Binding an exposed tryptophan on a MerR family regulator

A tryptophan projects from a helix at the centre of this binding site, with nonpolar side chains and several arginines around it. It belongs to the target, a MerR family DNA-binding transcriptional regulator from unclassified Elusimicrobiota. All structures here are predicted, and each outcome comes from comparing computed interfaces rather than from measurement.

Target sequence: MGRLYRPVKRTTATPVYTIGAASRLTGIPIWTLRWIERHGLLRPSRTQGRQRLYTDVDLTRLRDVRGLMEQKVNLAGIRVILRLRD

Starting minibinder, 67 residues: MSEEEILFQLHKQNPETQKINREAERRLEEAEARGASGPEIDAIEDEADKAFEKVEAEVTKAFKAAQ

Folding the sequences together gives this model.
Amino acid sequence: MGRLYRPVKRTTATPVYTIGAASRLTGIPIWTLRWIERHGLLRPSRTQGRQRLYTDVDLTRLRDVRGLMEQKVNLAGIRVILRLRD
Amino acid sequence: MSEEEILFQLHKQNPETQKINREAERRLEEAEARGASGPEIDAIEDEADKAFEKVEAEVTKAFKAAQ
Repeated sequence: MGRLYRPVKRTTATPVYTIGAASRLTGIPIWTLRWIERHGLLRPSRTQGRQRLYTDVDLTRLRDVRGLMEQKVNLAGIRVILRLRD
Repeated sequence: MSEEEILFQLHKQNPETQKINREAERRLEEAEARGASGPEIDAIEDEADKAFEKVEAEVTKAFKAAQ
């Protein structure tokens, strides 16, 4: 259950997942999600307390990043690939 | 391999980083399962971030000293 409730209509761009939920749903450790953000690969929304909220679209992008990392694509390569998809 | 890639591997393999990660996952899962408020979730994330930052600084310092 640990998802945030949203009173407005949910879309794939609605930030609904905490970093804990994003980690469970993608299989990416929390530390690695922080690393991905620091290096500009994905920037989740932040709450007033500066905590991360992810969208469904973010999770798809995180799975793409995970796949590239598993294939040993380096950071520069991942940045280029993600930029081409923007 | 760049310095960033070396540090990524050092952090990822660091037992202290892994321990903080497991504790953060456990705390967040437990709090979310019982319906914890947004502010409570935010506080758990903030505590984890601070713990990660402390260990990351130690690993980075050790890496730089060994260069």

The binder's three helices surround that tryptophan, W31, and the third presents acidic residues to the target's R34, R38 and R52. Every substitution is in the binder, and each variant is made from the best design so far.

The first variant changes E to F at position 56, where the glutamate hydrogen-bonds to target W31 and forms salt bridges with R34 and R38. Computed binding goes up, and the substitution is kept. The ring lies against target R34, W35 and R38, while binder L7 and H11 also gain contact with W35. A flat aromatic face probably suits the tryptophan and the long arginine side chains better than a charge does here.

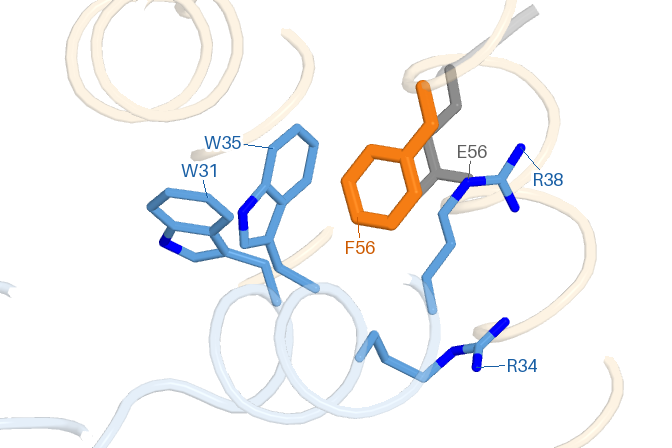
E to F at position 56, with the old side chain gray, the new one orange and target W31, R34, W35 and R38 blue. Here and below, any dashes link polar atoms that lie close in one sampled model; the description keeps to bonds found in a majority of the models.

Next, E to D at position 5 accompanies N to R at position 21. The glutamate touches target N74, and the asparagine hydrogen-bonds to the backbone of target I30 and W31. This variant underperforms badly in silico. It cannot be placed reliably on the target, plausibly because a long arginine cannot reproduce the short amide's backbone bonds.

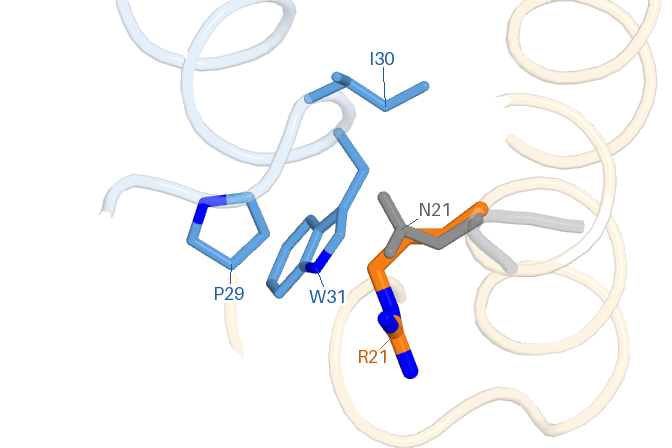
N to R at position 21, beside target P29, I30 and W31.

Another variant combines E to T at position 25, E to W at position 32 and D to Y at position 49. On the target, the old residues meet I30, then T18 and R24, then R34 and R52, respectively. Computed binding falls steeply, and no dependable arrangement emerges. Lost salt bridges or added bulk could be responsible.

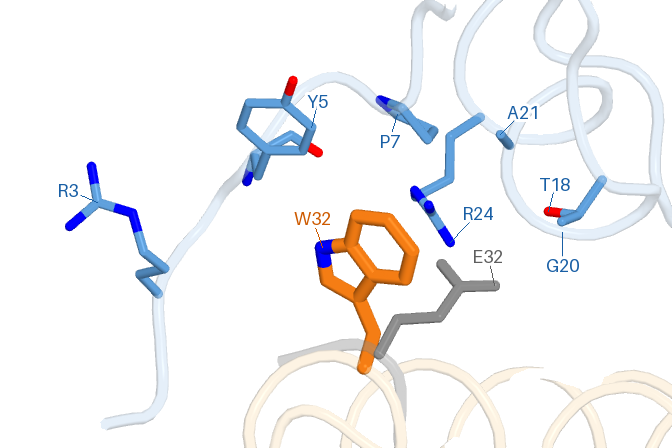
E to W at position 32, with the variant overlaid on the earlier pose, near target T18, G20, A21 and R24.

L to F at position 7 comes with Q to V at position 18 and A to N at position 33. The leucine rests on target W35, the glutamine grazes W31, and the alanine has no lasting contact. The result is a large drop in computed binding. None of the new residues holds the target steadily, and binder F56 loses W35, suggesting disturbed packing around that tryptophan.

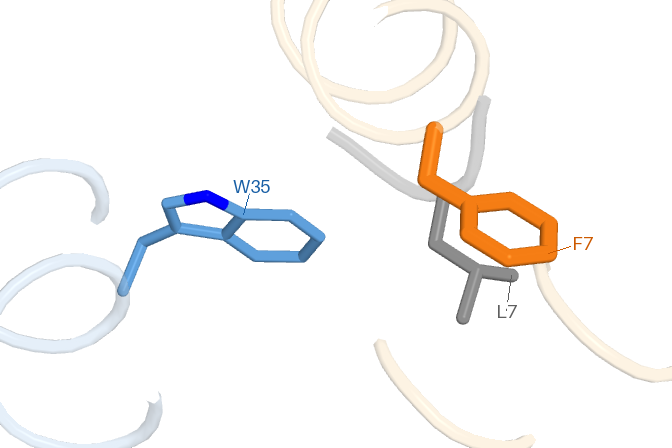
L to F at position 7, beside target W35.

The next substitutions are L to I at position 7, L to T at position 28 and E to Y at position 45. Beforehand, position 7 touches target W35, position 28 skims I19, G20 and I30, and position 45 meets I19. In silico, the variant falls far short. Its placement is too uncertain to explain why, although isoleucine and threonine generally favor helices less than leucine does.

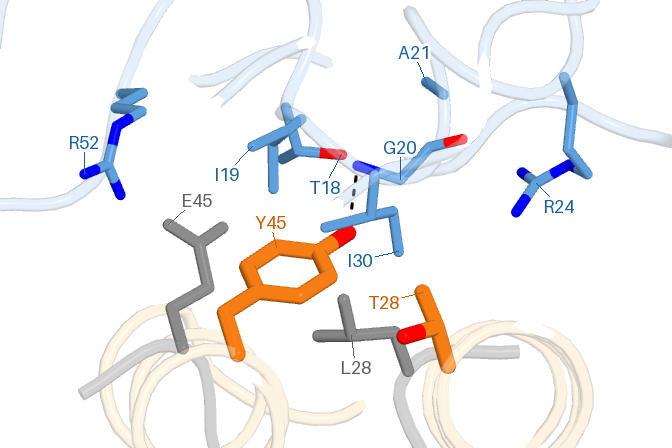
E to Y at position 45 and L to T at position 28, near target I19, G20, I30 and R52.

K to Y at position 12 is paired with E to K at position 53, replacing a lysine against target W31 and a glutamate bridged to R34. Computed binding goes down sharply. The binder shifts: the tyrosine reaches target I28, P29 and R66, the new lysine finds no stable partner, and binder F8 leaves W31, T32 and W35. Either the new ring or the positive charge near R34 may drive this displacement.

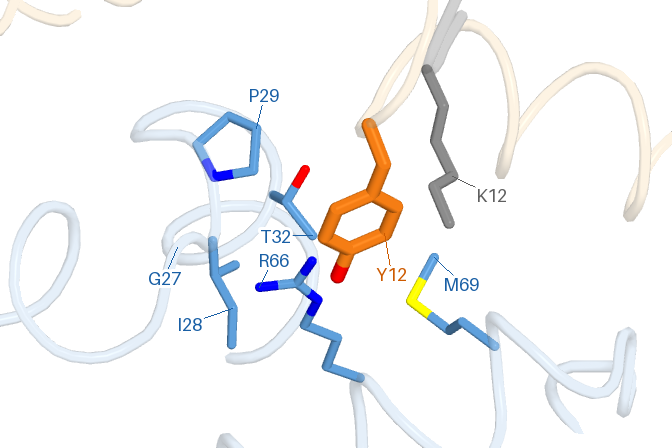
K to Y at position 12, with the old binder overlaid on the new pose, near target I28, P29 and R66.

A further variant carries E to D at position 4, E to K at position 5 and F to L at position 56. The glutamates contact target H39, L75 and N74, and the ring covers R34, W35 and R38. It underperforms the best design so far in silico. The aspartate retains target L75, the lysine brushes K72, and the leucine keeps only R38. Reduced coverage of W35, which binder L7 also loses, probably contributes.

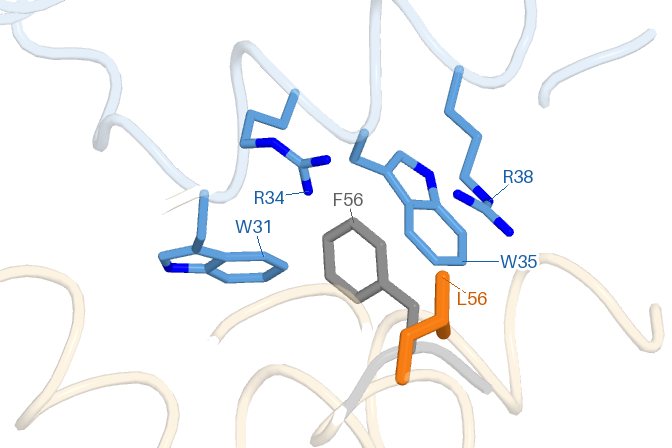
F to L at position 56, among target W31, R34, W35 and R38.

E to D at position 5 returns, now with F to L at position 52 and E to D at position 53. Position 5 touches target N74, the phenylalanine meets I30, W31 and R34, and position 53 pairs with R34. Computed binding rises, and all three are carried forward. Binder D5 adds a hydrogen bond to the backbone of target L75, binder D53 bridges both R34 and R38, and the leucine gives up I30. Shorter side chains may allow a closer fit, though their contributions cannot be separated.

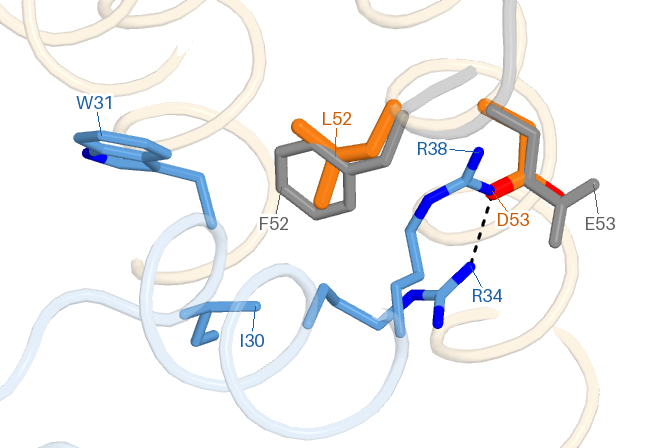
F to L at position 52 and E to D at position 53, with target I30, W31, R34 and R38.

The following variant has E to L at position 4, A to S at position 24 and E to W at position 25. Position 4 lies against target H39 and L75, while the other two touch I30, the alanine only faintly. It underperforms by a wide margin in silico. The leucine meets target W35 and H39, the serine still grazes I30, and the tryptophan spans R24 and I30. These contacts do not explain so large a loss.

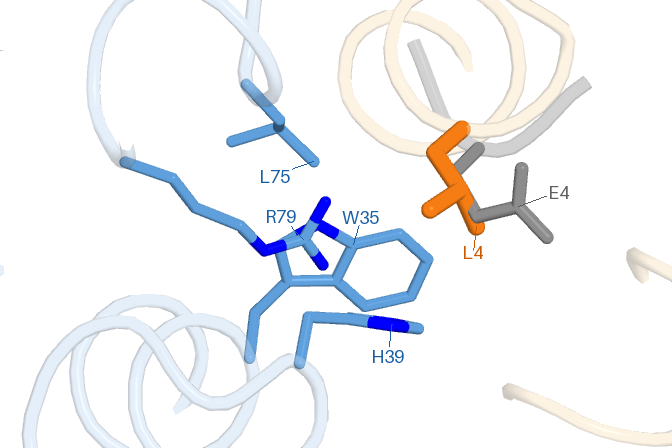
E to L at position 4, near target W35, H39, L75 and R79.

Q to Y at position 18 and A to G at position 24 alter residues that lightly brush target W31 and I30, respectively. Computed binding drops heavily. Neither replacement maintains a contact, and binder F56 loses one with W31. Glycine may loosen the second helix, but the tyrosine could also be at fault.

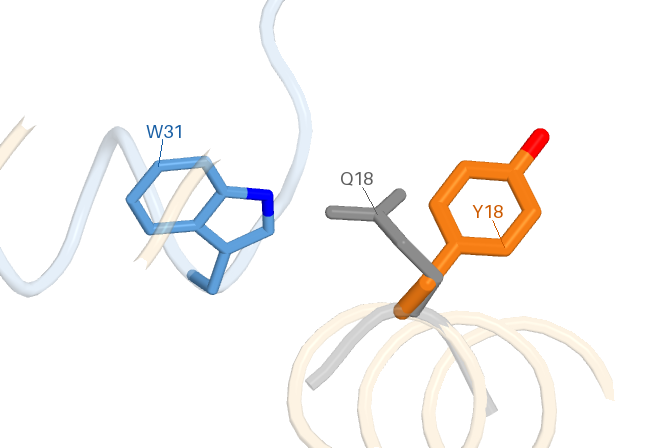
Q to Y at position 18, beside target W31.

E to P at position 4 is combined with L to F at position 28. The glutamate contacts target H39 and L75, and the leucine only just reaches I19, G20 and I30. This variant outperforms in silico and becomes the best design so far. Proline keeps the same partners, the ring settles onto target I19, G20 and I30, and binder E45 gains a bond to the R52 backbone, although binder D53 loses R38. The ring plausibly fills space over the glycine, while proline is often tolerated near a helix's start.

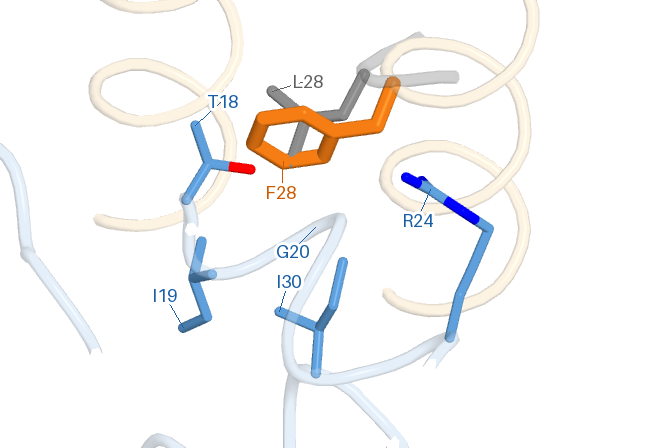
L to F at position 28, near target I19, G20 and I30.

D to N at position 42 is tested alone, at a residue lying against target Q51. Computed binding is essentially unchanged, and the aspartate stays. Asparagine makes the same contact, so the charge seems unimportant here.

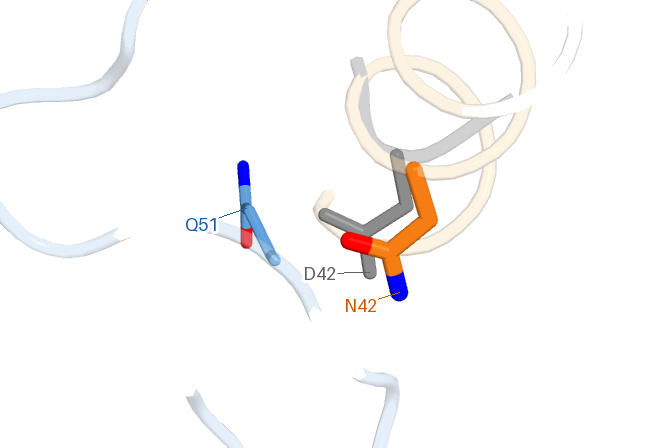
D to N at position 42, beside target Q51.

K to R at position 12 joins E to I at position 32. The lysine rests on target W31, and the glutamate by now only skims T18 and A21. The variant performs about the same in silico and is not adopted. Arginine preserves the W31 contact and isoleucine grazes target Y5, consistent with one conservative substitution and one peripheral one.

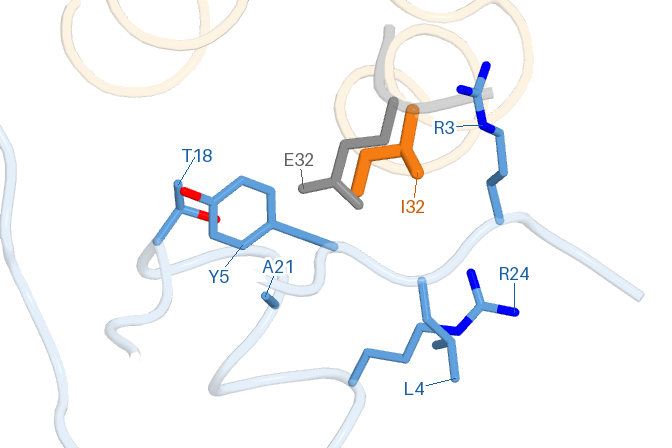
E to I at position 32, near target Y5, T18, A21 and R24.

D to I at position 5 and D to L at position 46 replace aspartates that hydrogen-bond to the target's L75 backbone and Q51, respectively. Computed binding goes down. The isoleucine contacts target M69, K72, V73 and N74, while the leucine has no steady partner. The added packing apparently fails to repay the lost hydrogen bonds.

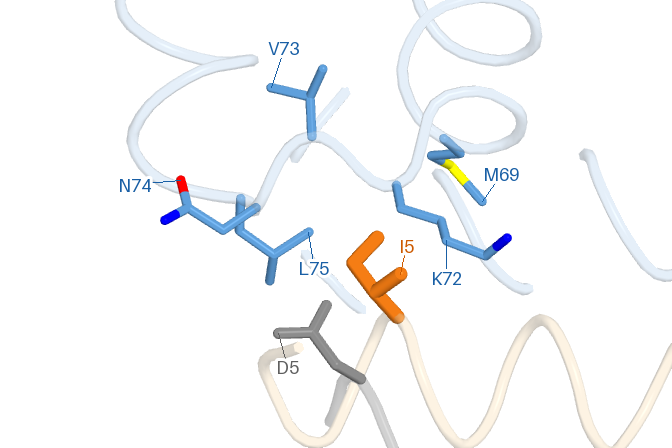
D to I at position 5, among target M69, K72, V73, N74 and L75.

F to A at position 8 comes with L to Y at position 52. The phenylalanine sits among target W31, T32, W35 and M69, and the leucine touches W31. Performance in silico is far poorer, with no trustworthy bound arrangement. Removing the central ring is a likely cause, though the tyrosine may contribute.

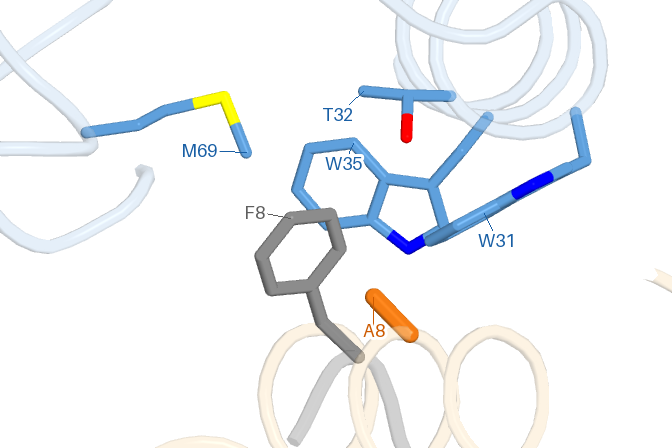
F to A at position 8, among target W31, T32, W35 and M69.

D to S at position 49 changes a residue that forms salt bridges with target R34 and R52. On its own, it lowers computed binding greatly. Serine makes only a hydrogen bond to R52, and binder contacts with target W35 and I30 are lost elsewhere. A negative charge between the arginines therefore appears to steady the wider interface.

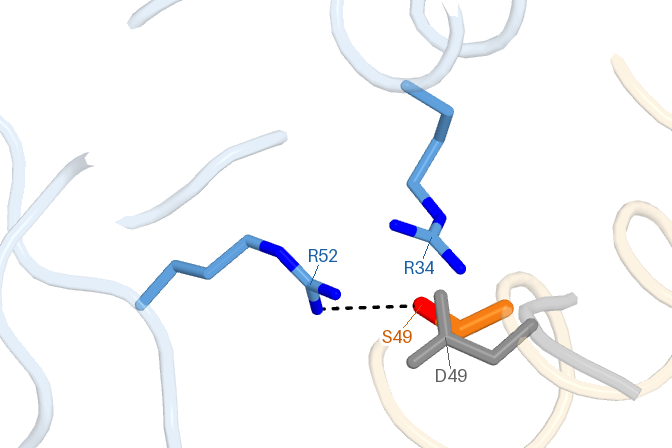
D to S at position 49, with target R34 and R52.

The best design overall carries P4, D5, F28, L52, D53 and F56. It far outperforms the starting binder in silico, and its interface is predicted with confidence.

Final sequence: MSEPDILFQLHKQNPETQKINREAERRFEEAEARGASGPEIDAIEDEADKALDKVFAEVTKAFKAAQ

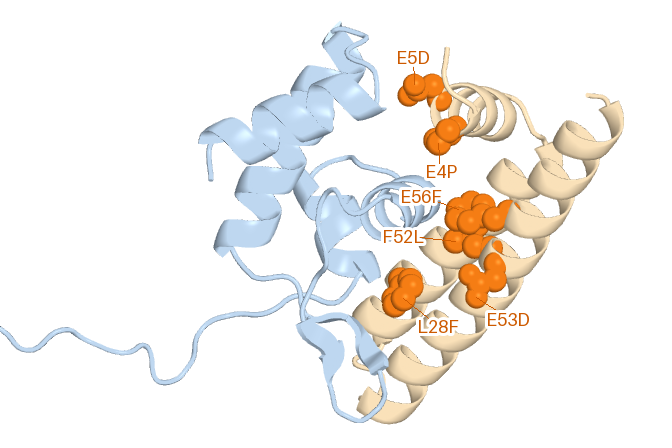
The final complex, with the target pale blue, the binder pale orange and side chains that differ from the start as orange spheres.

The predictions favor a binder that covers the target's W31 and W35 with nonpolar side chains: phenylalanines at positions 8 and 56, supported by leucines at 7 and 52. They favor another ring at position 28, over target I19, G20 and I30. Short polar residues suit the exposed target backbone, with aspartate at position 5 and asparagine at 21, and acids at positions 45, 49 and 53 complement target R34 and R52. Single substitutions support the ring at 56 and the aspartate at 49 most directly, whereas positions 32 and 42 appear to allow some variation. The predictions disfavor removing the acid at 49 and, less certainly, shrinking the rings at 8 and 56, reversing the charge at 53, replacing L7 or A24 in the binder, or trading backbone hydrogen bonds for bulk.